The surface our binder covers is a patch of strands rich in charged and aromatic side chains, bordered by loops and the end of the chain. It belongs to a DUF3617 family protein from Oxalobacteraceae.

Here is the target sequence, which may be one domain of the protein: MKHTFIALPFIAAFTALAHGASAWEWILRPADMKYVIYGGELGDPYTPTSHDVHAAFYIRGQAAKEMFKAMGPDKKSECFIEKDGRIREKEHVTCRFRPSQGYECDFGFDLTTGKSIGGSIC

And here is the starting design, a helical minibinder of 78 residues: SLEALLKRLFELVKKEGIAEKFEKVYEEYKREGLSGLELIREFRRTIFRSGLPTEDQQPILNTLKKMERVVEAEERRQ

Modelled complex:
């Protein structure tokens, strides 16, 4: 009985800490992003039409950092030459770390089909 | 035209503050008689090592792609 009485405050405090400490939550955060809508292709963009329209997105900051961390492992690319830089890629999503600039990611879509097409060329 | 694209390329790289490296590559190309495709390859490498964010590299890479297509079309004509 006396040990149960003493343990109750510690259990309650420990339980509250455990519930508060393990919380991934669905929280929308602002992101630093730029985009372009274009027709044609990345290497030769022009005015979009209803049947030829794409988007490219360039994201920076915390969002890019979190994406980079999720996309391991690191890879090598002849299209990314940066001392102590790191690059990760999954299909058409590319994320990079530059010591002087921080994290960045790019991705894109064909808006007539919804297919992923990337946001940069080599 | 290739001349117009080259002018646009240098306007873009000047805006980004990296024109000196591109001028050096262009002078080497003229001096050594490199092919147009070799010049474009060296320009592409220069942008990849520039440290610019990818969104700032992309307009320059677009211009280089157009230049490459012009040079390739010229070679097929011969």
């Amino acid at each position: 009985m006396k040990h149960t009485f003493i343990a109750l405050p510690f259990i309650a405090a420990f339980t509250a800490l455990a519930h508060g400490a393990s919380a991934w939550e669905w929280i929308l955060r602002p992101a630093d992003m730029k985009y372009v809508i274009y027709g044609g292709e990345l290497g030769d963009p022009y005015t979009p039409t209803s049947h030829d329209v794409h988007a490219a997105f360039y994201i920076r900051g915390q969002a890019a950092k979190e994406m980079f961390k999720a996309m391991g492992p690191d890879k090598k690319s002849e299209c990314f030459i940066e001392k102590d830089g790191r690059i990760r890629e999954k299909e058409h999503v590319t994320c990079r770390f530059r010591p002087s600039q921080g994290y960045e990611c790019d991705f894109g879509f064909d808006l007539t089909t919804g297919k992923s097409i990337g946001g940069s060329i080599c | 035209s290739l001349e117009a694209l080259l002018k646009r390329l240098f306007e873009l790289v000047k805006k980004e503050g990296i024109a000196e490296k591109f001028e050096k590559v262009y002078e080497e190309y003229k001096r050594e008689g490199l092919s147009g495709l070799e010049l474009i390859r060296e320009f592409r490498r220069t942008i990849f090592r520039s440290g610019l964010p990818t969104e700032d590299q992309q307009p320059i890479l677009n211009t280089l792609k157009k230049m490459e297509r012009v040079v390739e079309a010229e070679e097929r004509r011969q």

The binder meets this patch with its third and fourth helices and the loop between them. Every structure and outcome here is computed, with designs judged at their predicted interface, and nothing is measured. All substitutions are in the binder, and each candidate is built on the best design so far.

We begin with F48R/T54K. The binder's Phe48 rests against the target's Cys79, Ile81 and Cys122, while its Thr54 hydrogen-bonds to Arg96, Arg98 and Glu104. Under this pair, the interface is predicted to become weaker. Arg48 loses Ile81, and Lys54 gives up threonine's side-chain bonds while bringing positive charge near the target's Arg96, a likely source of repulsion.

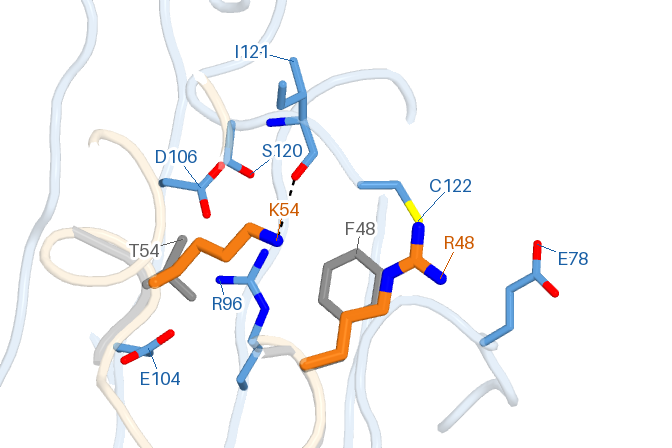
F48R/T54K near the target's Arg96, Glu104 and Cys122, with old side chains gray, new ones orange and target residues blue. These views use one predicted model apiece and draw its polar contacts as dashes; a bond that most other predictions lack is treated as absent in the text.

Now take R49Q/L52A. Arg49 leans on the target's Ile81, and Leu52, in the binder's loop, bonds to the target's Arg98 through its backbone. With these introduced, predicted binding is greatly weakened, and no reliable placement emerges. Alanine could make the same backbone bond, so the contacts offer only a partial explanation.

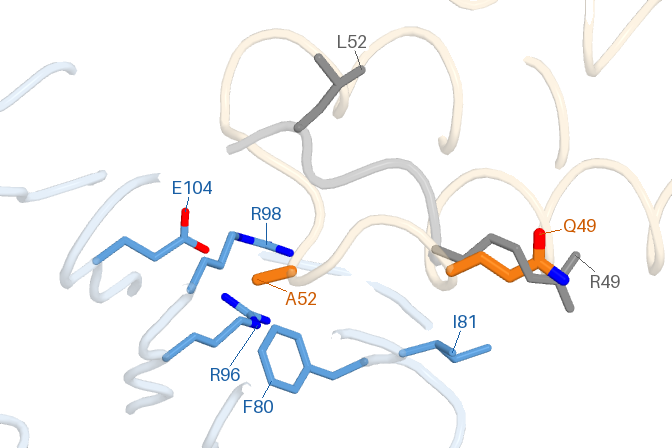
R49Q/L52A, overlaid on the earlier design's pose, with the target's Ile81 and Arg98.

T54W/K65S changes two fourth-helix residues: the hydrogen-bonding Thr54, and Lys65, which lies against the target's Gly43. Benchmarked against the best design so far, this candidate ranks far lower for predicted binding. Its position on the target is uncertain; tryptophan may be too bulky for threonine's polar niche.

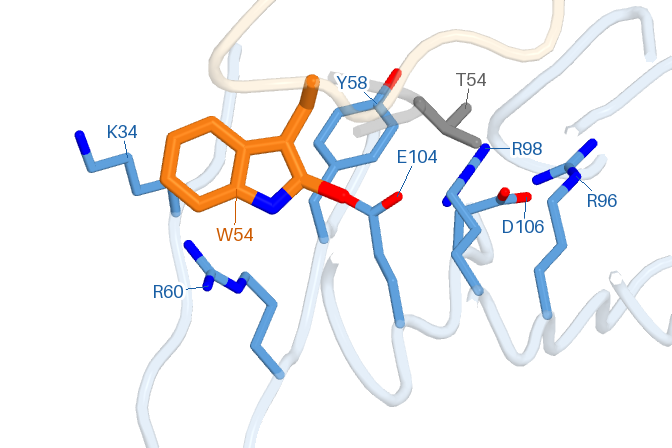
T54W with the target's Arg96, Arg98 and Glu104.

In F48L/Q58Y, we replace the Phe48 ring and also Gln58, which hydrogen-bonds to the backbone of the target's Ile121. The modelled complex is weaker. Leu48 no longer reaches the target's Cys122. The new tyrosine contacts the target's Tyr58, Ser120 and Ile121 and bonds to the Gly119 backbone, but the binder shifts, losing links to Arg96, Arg98 and Gln101. Those losses probably outweigh the gains.

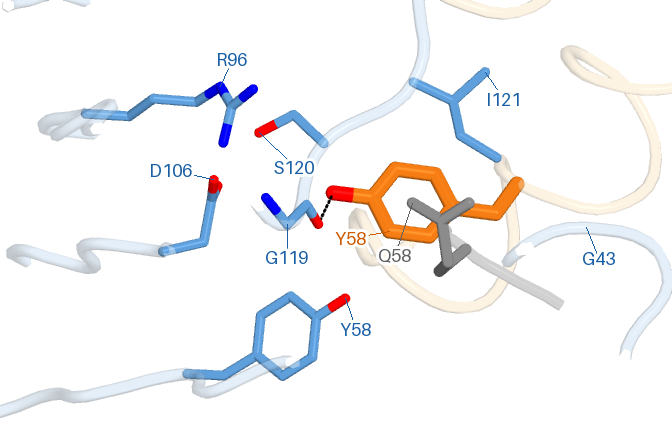
Q58Y with the target's Tyr58, Gly119, Ser120 and Ile121.

Next comes R45Q/L52F. The binder's Arg45 only grazes the target's Ile81, and Leu52 makes its backbone bond to Arg98. The interface is expected to become neither stronger nor weaker. Gln45 still grazes and Phe52 keeps the bond, which suggests position 52 can accommodate another large hydrophobic residue. We leave this pair behind.

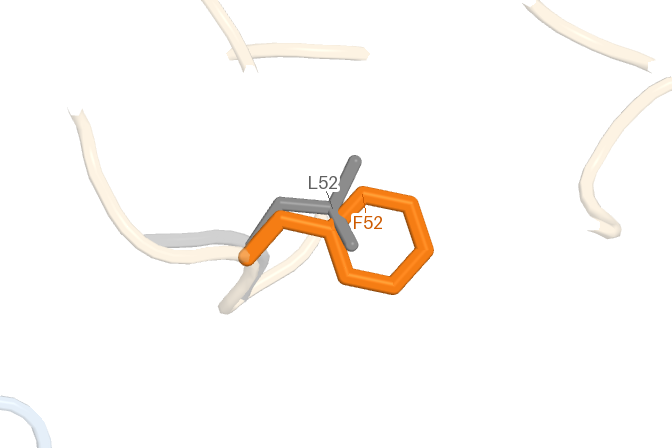
A close view of L52F, with no target residue near enough to be drawn.

Consider E55V/K65Q. Glu55 forms a salt bridge with the target's Arg60 and touches its Tyr58, though it also sits near the like-charged Glu104; Lys65 touches Gly43. With this pair, predicted binding is weakened. Val55 contacts the target's Lys34 and Tyr58, and Gln65 adds Ile121, but the salt bridge is gone, and that is the likely cost.

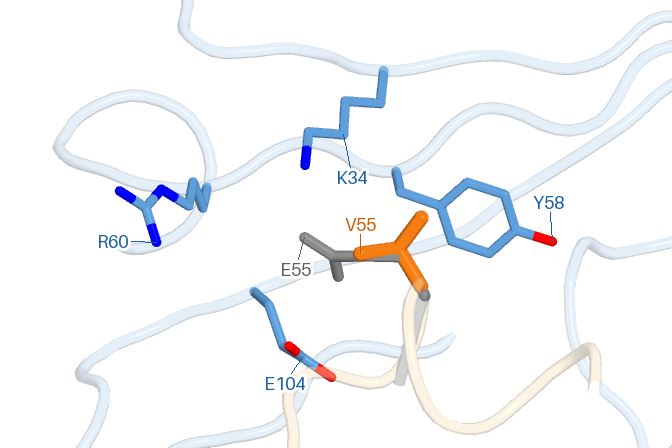
E55V with the target's Lys34, Tyr58, Arg60 and Glu104.

F48P/K66Q alters Phe48, beside the target's cysteines, and Lys66, which touches the target's Asp44. This candidate ranks far lower for predicted binding, with no trustworthy arrangement of the complex. Proline removes the aromatic surface and tends to disrupt helices, making it the natural suspect.

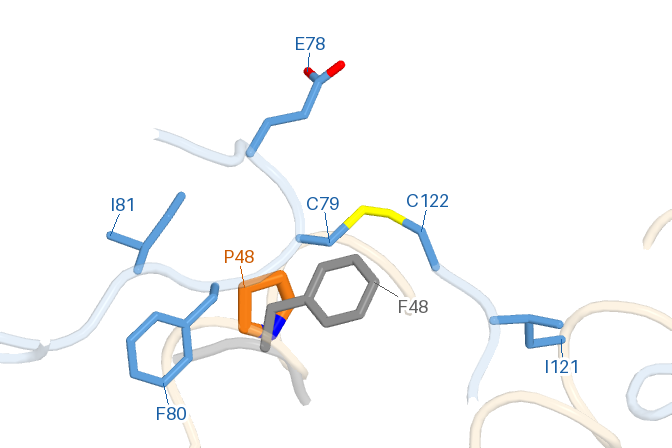
F48P with the target's Cys79, Ile81 and Cys122.

F48W/T54A returns to the Phe48 ring and to Thr54, with its bonds to the target's Arg96, Arg98 and Glu104. The modelled complex is essentially no different. Trp48 keeps phenylalanine's partners and adds Glu78, while Ala54 retains only a backbone bond to Glu104. A gain may be cancelling a loss, or both may matter little. We keep the starting design.

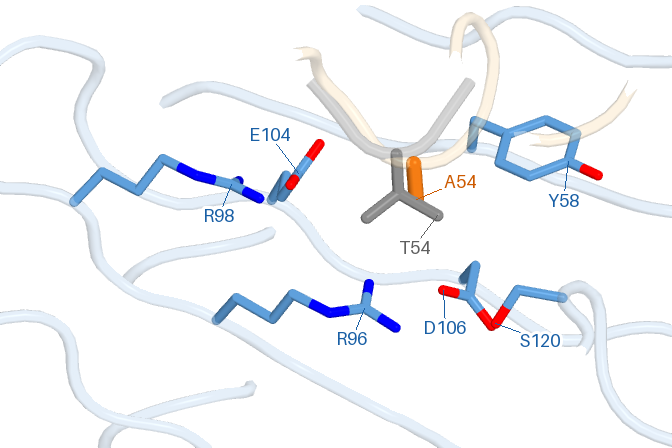
T54A with the target's Arg96, Arg98 and Glu104.

With R45L/L52D, we revisit Arg45, at the fringe of the target's Ile81, and Leu52, backbone-bonded to Arg98. The interface is predicted to become much weaker, and the binder finds no dependable position. Since phenylalanine was tolerated at 52 while both the alanine and aspartate candidates suffer, hydrophobic bulk may support the loop, though each had a companion substitution.

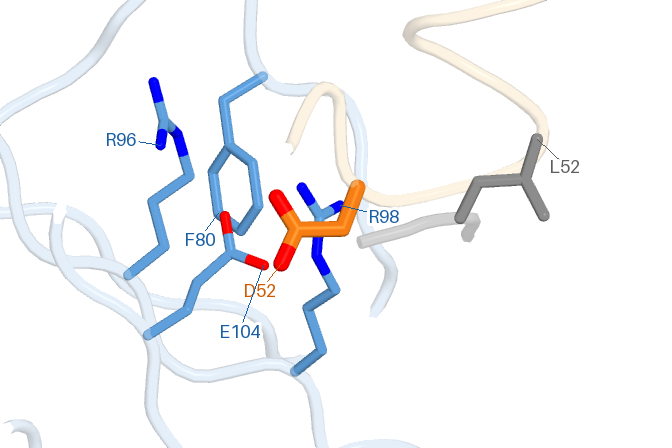
R45L/L52D's aspartate, overlaid on the earlier design's pose, with the target's Phe80, Arg96 and Arg98.

Now we try F48W/P53W. Phe48 lies on the target's Cys79, Ile81 and Cys122, and the loop's Pro53 touches only Gln101. When these are introduced, predicted binding is improved. Trp48 contacts Glu78 and both cysteines. Trp53 spreads across the target's Arg60, Gln101, Tyr103 and Glu104 and hydrogen-bonds to Gln101, which also gains a bond from the binder's Gly51 backbone. The broad rings plausibly cover more surface, although neither substitution is tested alone. This becomes the best design so far, and both tryptophans carry forward.

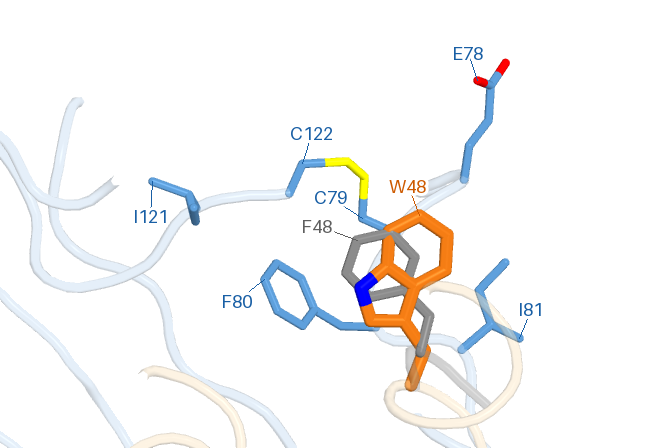
F48W with the target's Glu78, Cys79, Ile81 and Cys122.

W48I/E55L replaces Trp48, on the target's Glu78 and cysteines, and Glu55, paired with Arg60. Against the best design so far, it ranks far lower for predicted binding. No credible complex forms in the model, perhaps because a wide ring and a salt bridge disappear together.

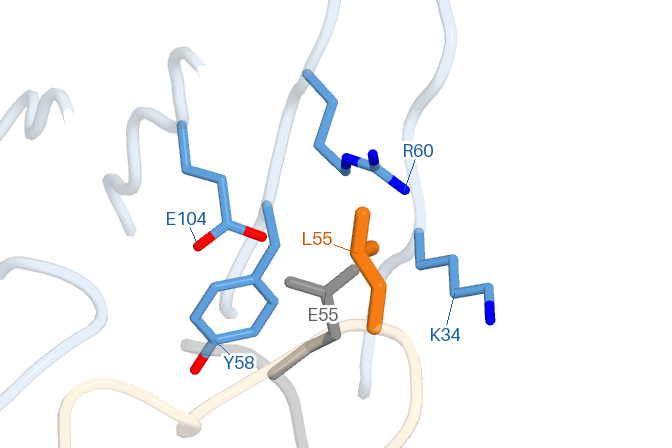
E55L with the target's Lys34, Tyr58 and Arg60.

Then there is K21E/N62M. Lys21, on the second helix, has no stable contact with the target. Asn62 bonds to the backbone of the target's Leu42 and touches Gly43 and Pro45. The modelled complex is tighter. Glu21 makes no stable contact either, while Met62 nestles against all three loop residues, which may suit a flexible, nonpolar side chain. Elsewhere, the binder's Asp56 gains a salt bridge to Arg60, and Trp53 loses its hydrogen bond to Gln101. We cannot divide the credit, and both substitutions join the best design so far.

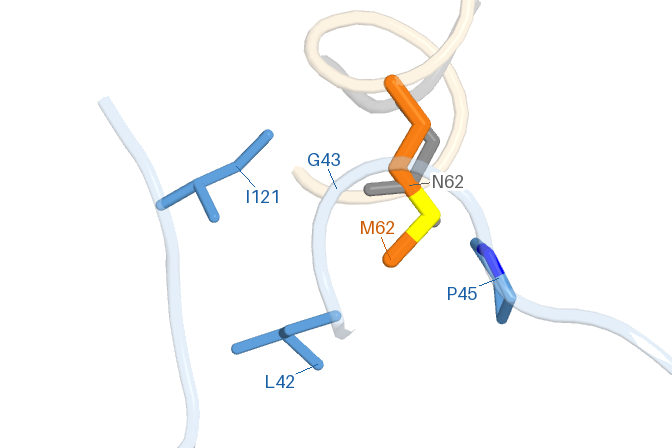
N62M with the target's Leu42, Gly43 and Pro45.

In G51D/Q58Y, Gly51 is the residue backbone-bonded to the target's Gln101, while Gln58 touches the target's Tyr58 and Ser120 and bonds to the Ile121 backbone. Under this pair, the predicted interface becomes much weaker, and the binder's placement is uncertain. The loop may need glycine's flexibility, and tyrosine at 58 has already accompanied a shifted binder.

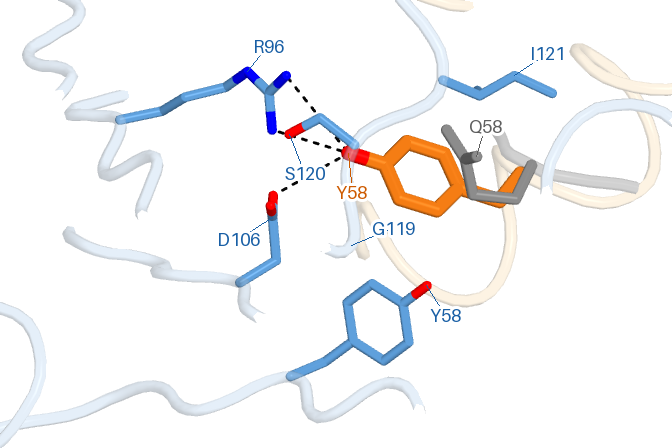
Q58Y with the target's Tyr58, Ser120 and Ile121.

R45K/Q57V changes two peripheral residues: Arg45 brushes the target's Ile81, and Gln57 brushes Arg98. Predicted binding is greatly weakened. Lys45 now rests on Ile81, and Val57 has no lasting contact. Trp48 trades the target's Ile81 and Cys122 for Phe80 and Arg96, and Lys65 leaves Gly43. That rearrangement may contribute, but the contacts do not explain so large a drop.

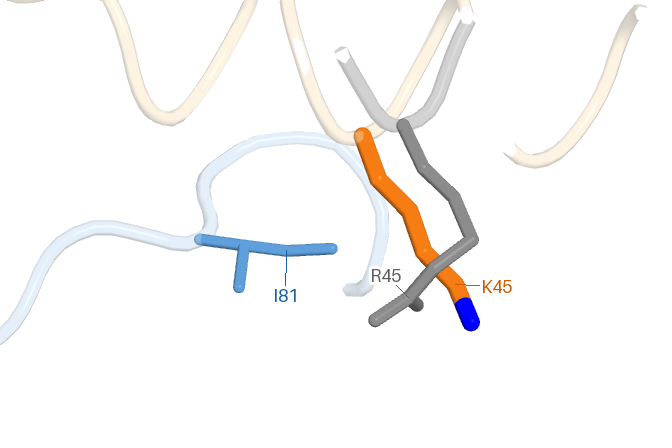
R45K with the target's Ile81.

Take W53F/T54S. Trp53 covers the target's Arg60 and the stretch from Gln101 to Glu104, and Thr54 bonds to Arg96, Arg98 and Glu104. This candidate ranks far lower for predicted binding. Phe53 keeps tryptophan's partners and adds Arg98, while Ser54 bonds to Asp106 in place of Arg98. The binder's Gly51 loses Gln101, its Leu61 loses Cys122, and its Glu55 sits near the like-charged Glu104. The smaller side chains may seat the binder less well, though the size of the loss is hard to account for.

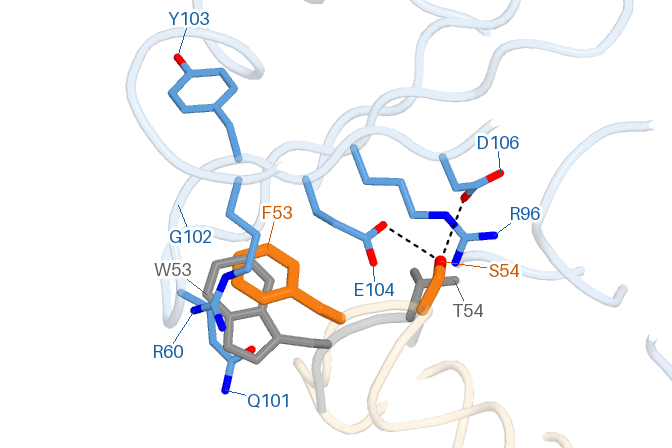
W53F/T54S with the target's Arg60, Arg96, Gln101, Tyr103 and Glu104.

E55R/L61K replaces Glu55, now salt-bridged to the target's Lys34 and Arg60, and Leu61, which sits on Ile121 and Cys122. The modelled complex is far weaker, with no settled geometry. Arginine would face two positive residues, and lysine would put charge on a nonpolar patch; either could be responsible.

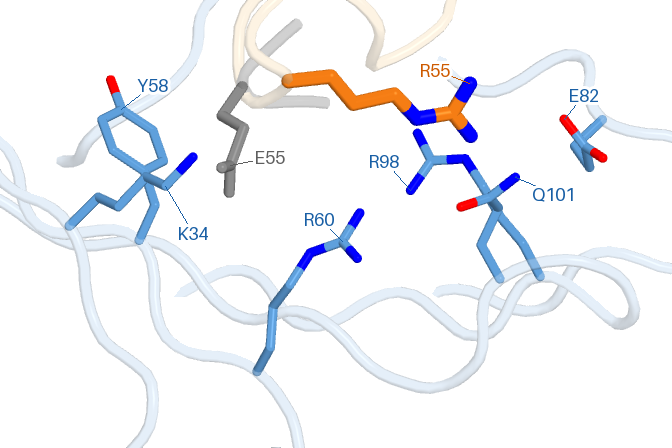
E55R with the target's Lys34, Tyr58 and Arg60.

R44Q/Q58R changes the binder's Arg44, in glancing contact with the target's Cys122, and Gln58, bonded to the Ile121 backbone. The interface is predicted to become much weaker, and we get no reliable placement. Arginine, like tyrosine, may be too large for glutamine's place.

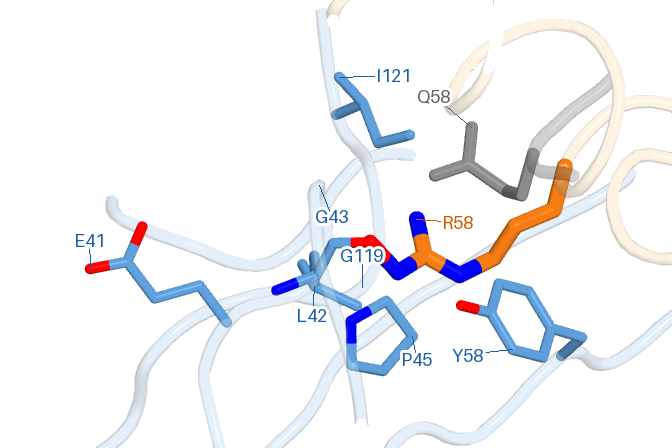
Q58R with the target's Tyr58, Gly119 and Ile121.

The best design overall, then, carries K21E/F48W/P53W/N62M. It ranks far above the start for predicted binding, and its interface is modelled with confidence.

Here is its sequence: SLEALLKRLFELVKKEGIAEEFEKVYEEYKREGLSGLELIREFRRTIWRSGLWTEDQQPILMTLKKMERVVEAEERRQ

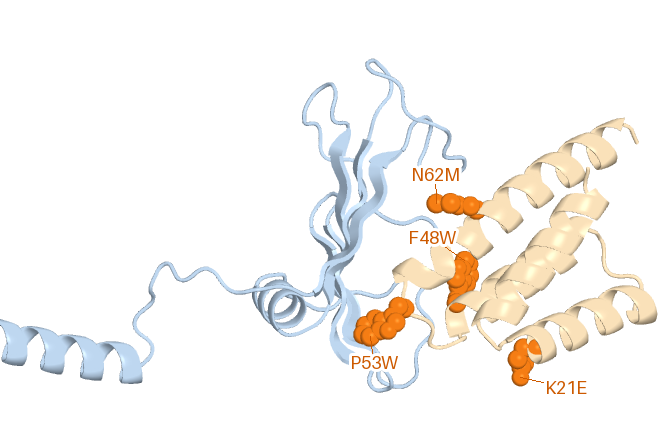
The whole final complex, with the target pale blue, the binder pale orange and the side chains that differ from the start as orange spheres.

So what does this target want? Remembering that every substitution came in a pair, the predictions favor tryptophan at binder position 48, over the target's Glu78, Cys79, Ile81 and Cys122, and at 53, across Arg60 and Gln101 through Glu104. They favor nonpolar side chains at 61 and 62: leucine on the target's Ile121 and Cys122, and methionine on its Leu42, Gly43 and Pro45.

Among these sit the binder's polar anchors. Thr54 bonds to the target's Arg96, Arg98 and Glu104, although alanine is tolerated alongside F48W. Acidic residues at 55 and 56 meet the target's Arg60, with Glu55 also reaching Lys34, and Gln58 holds the Ile121 backbone. In the binder's loop, the predictions favor keeping glycine at 51 and a large hydrophobic residue at 52.

They argue against positive charge at 54, 55 or 61, removing the acid at 55, nonaromatic residues at 48, and extra bulk at 54 or 58. Even conservative or peripheral changes can carry a large predicted cost.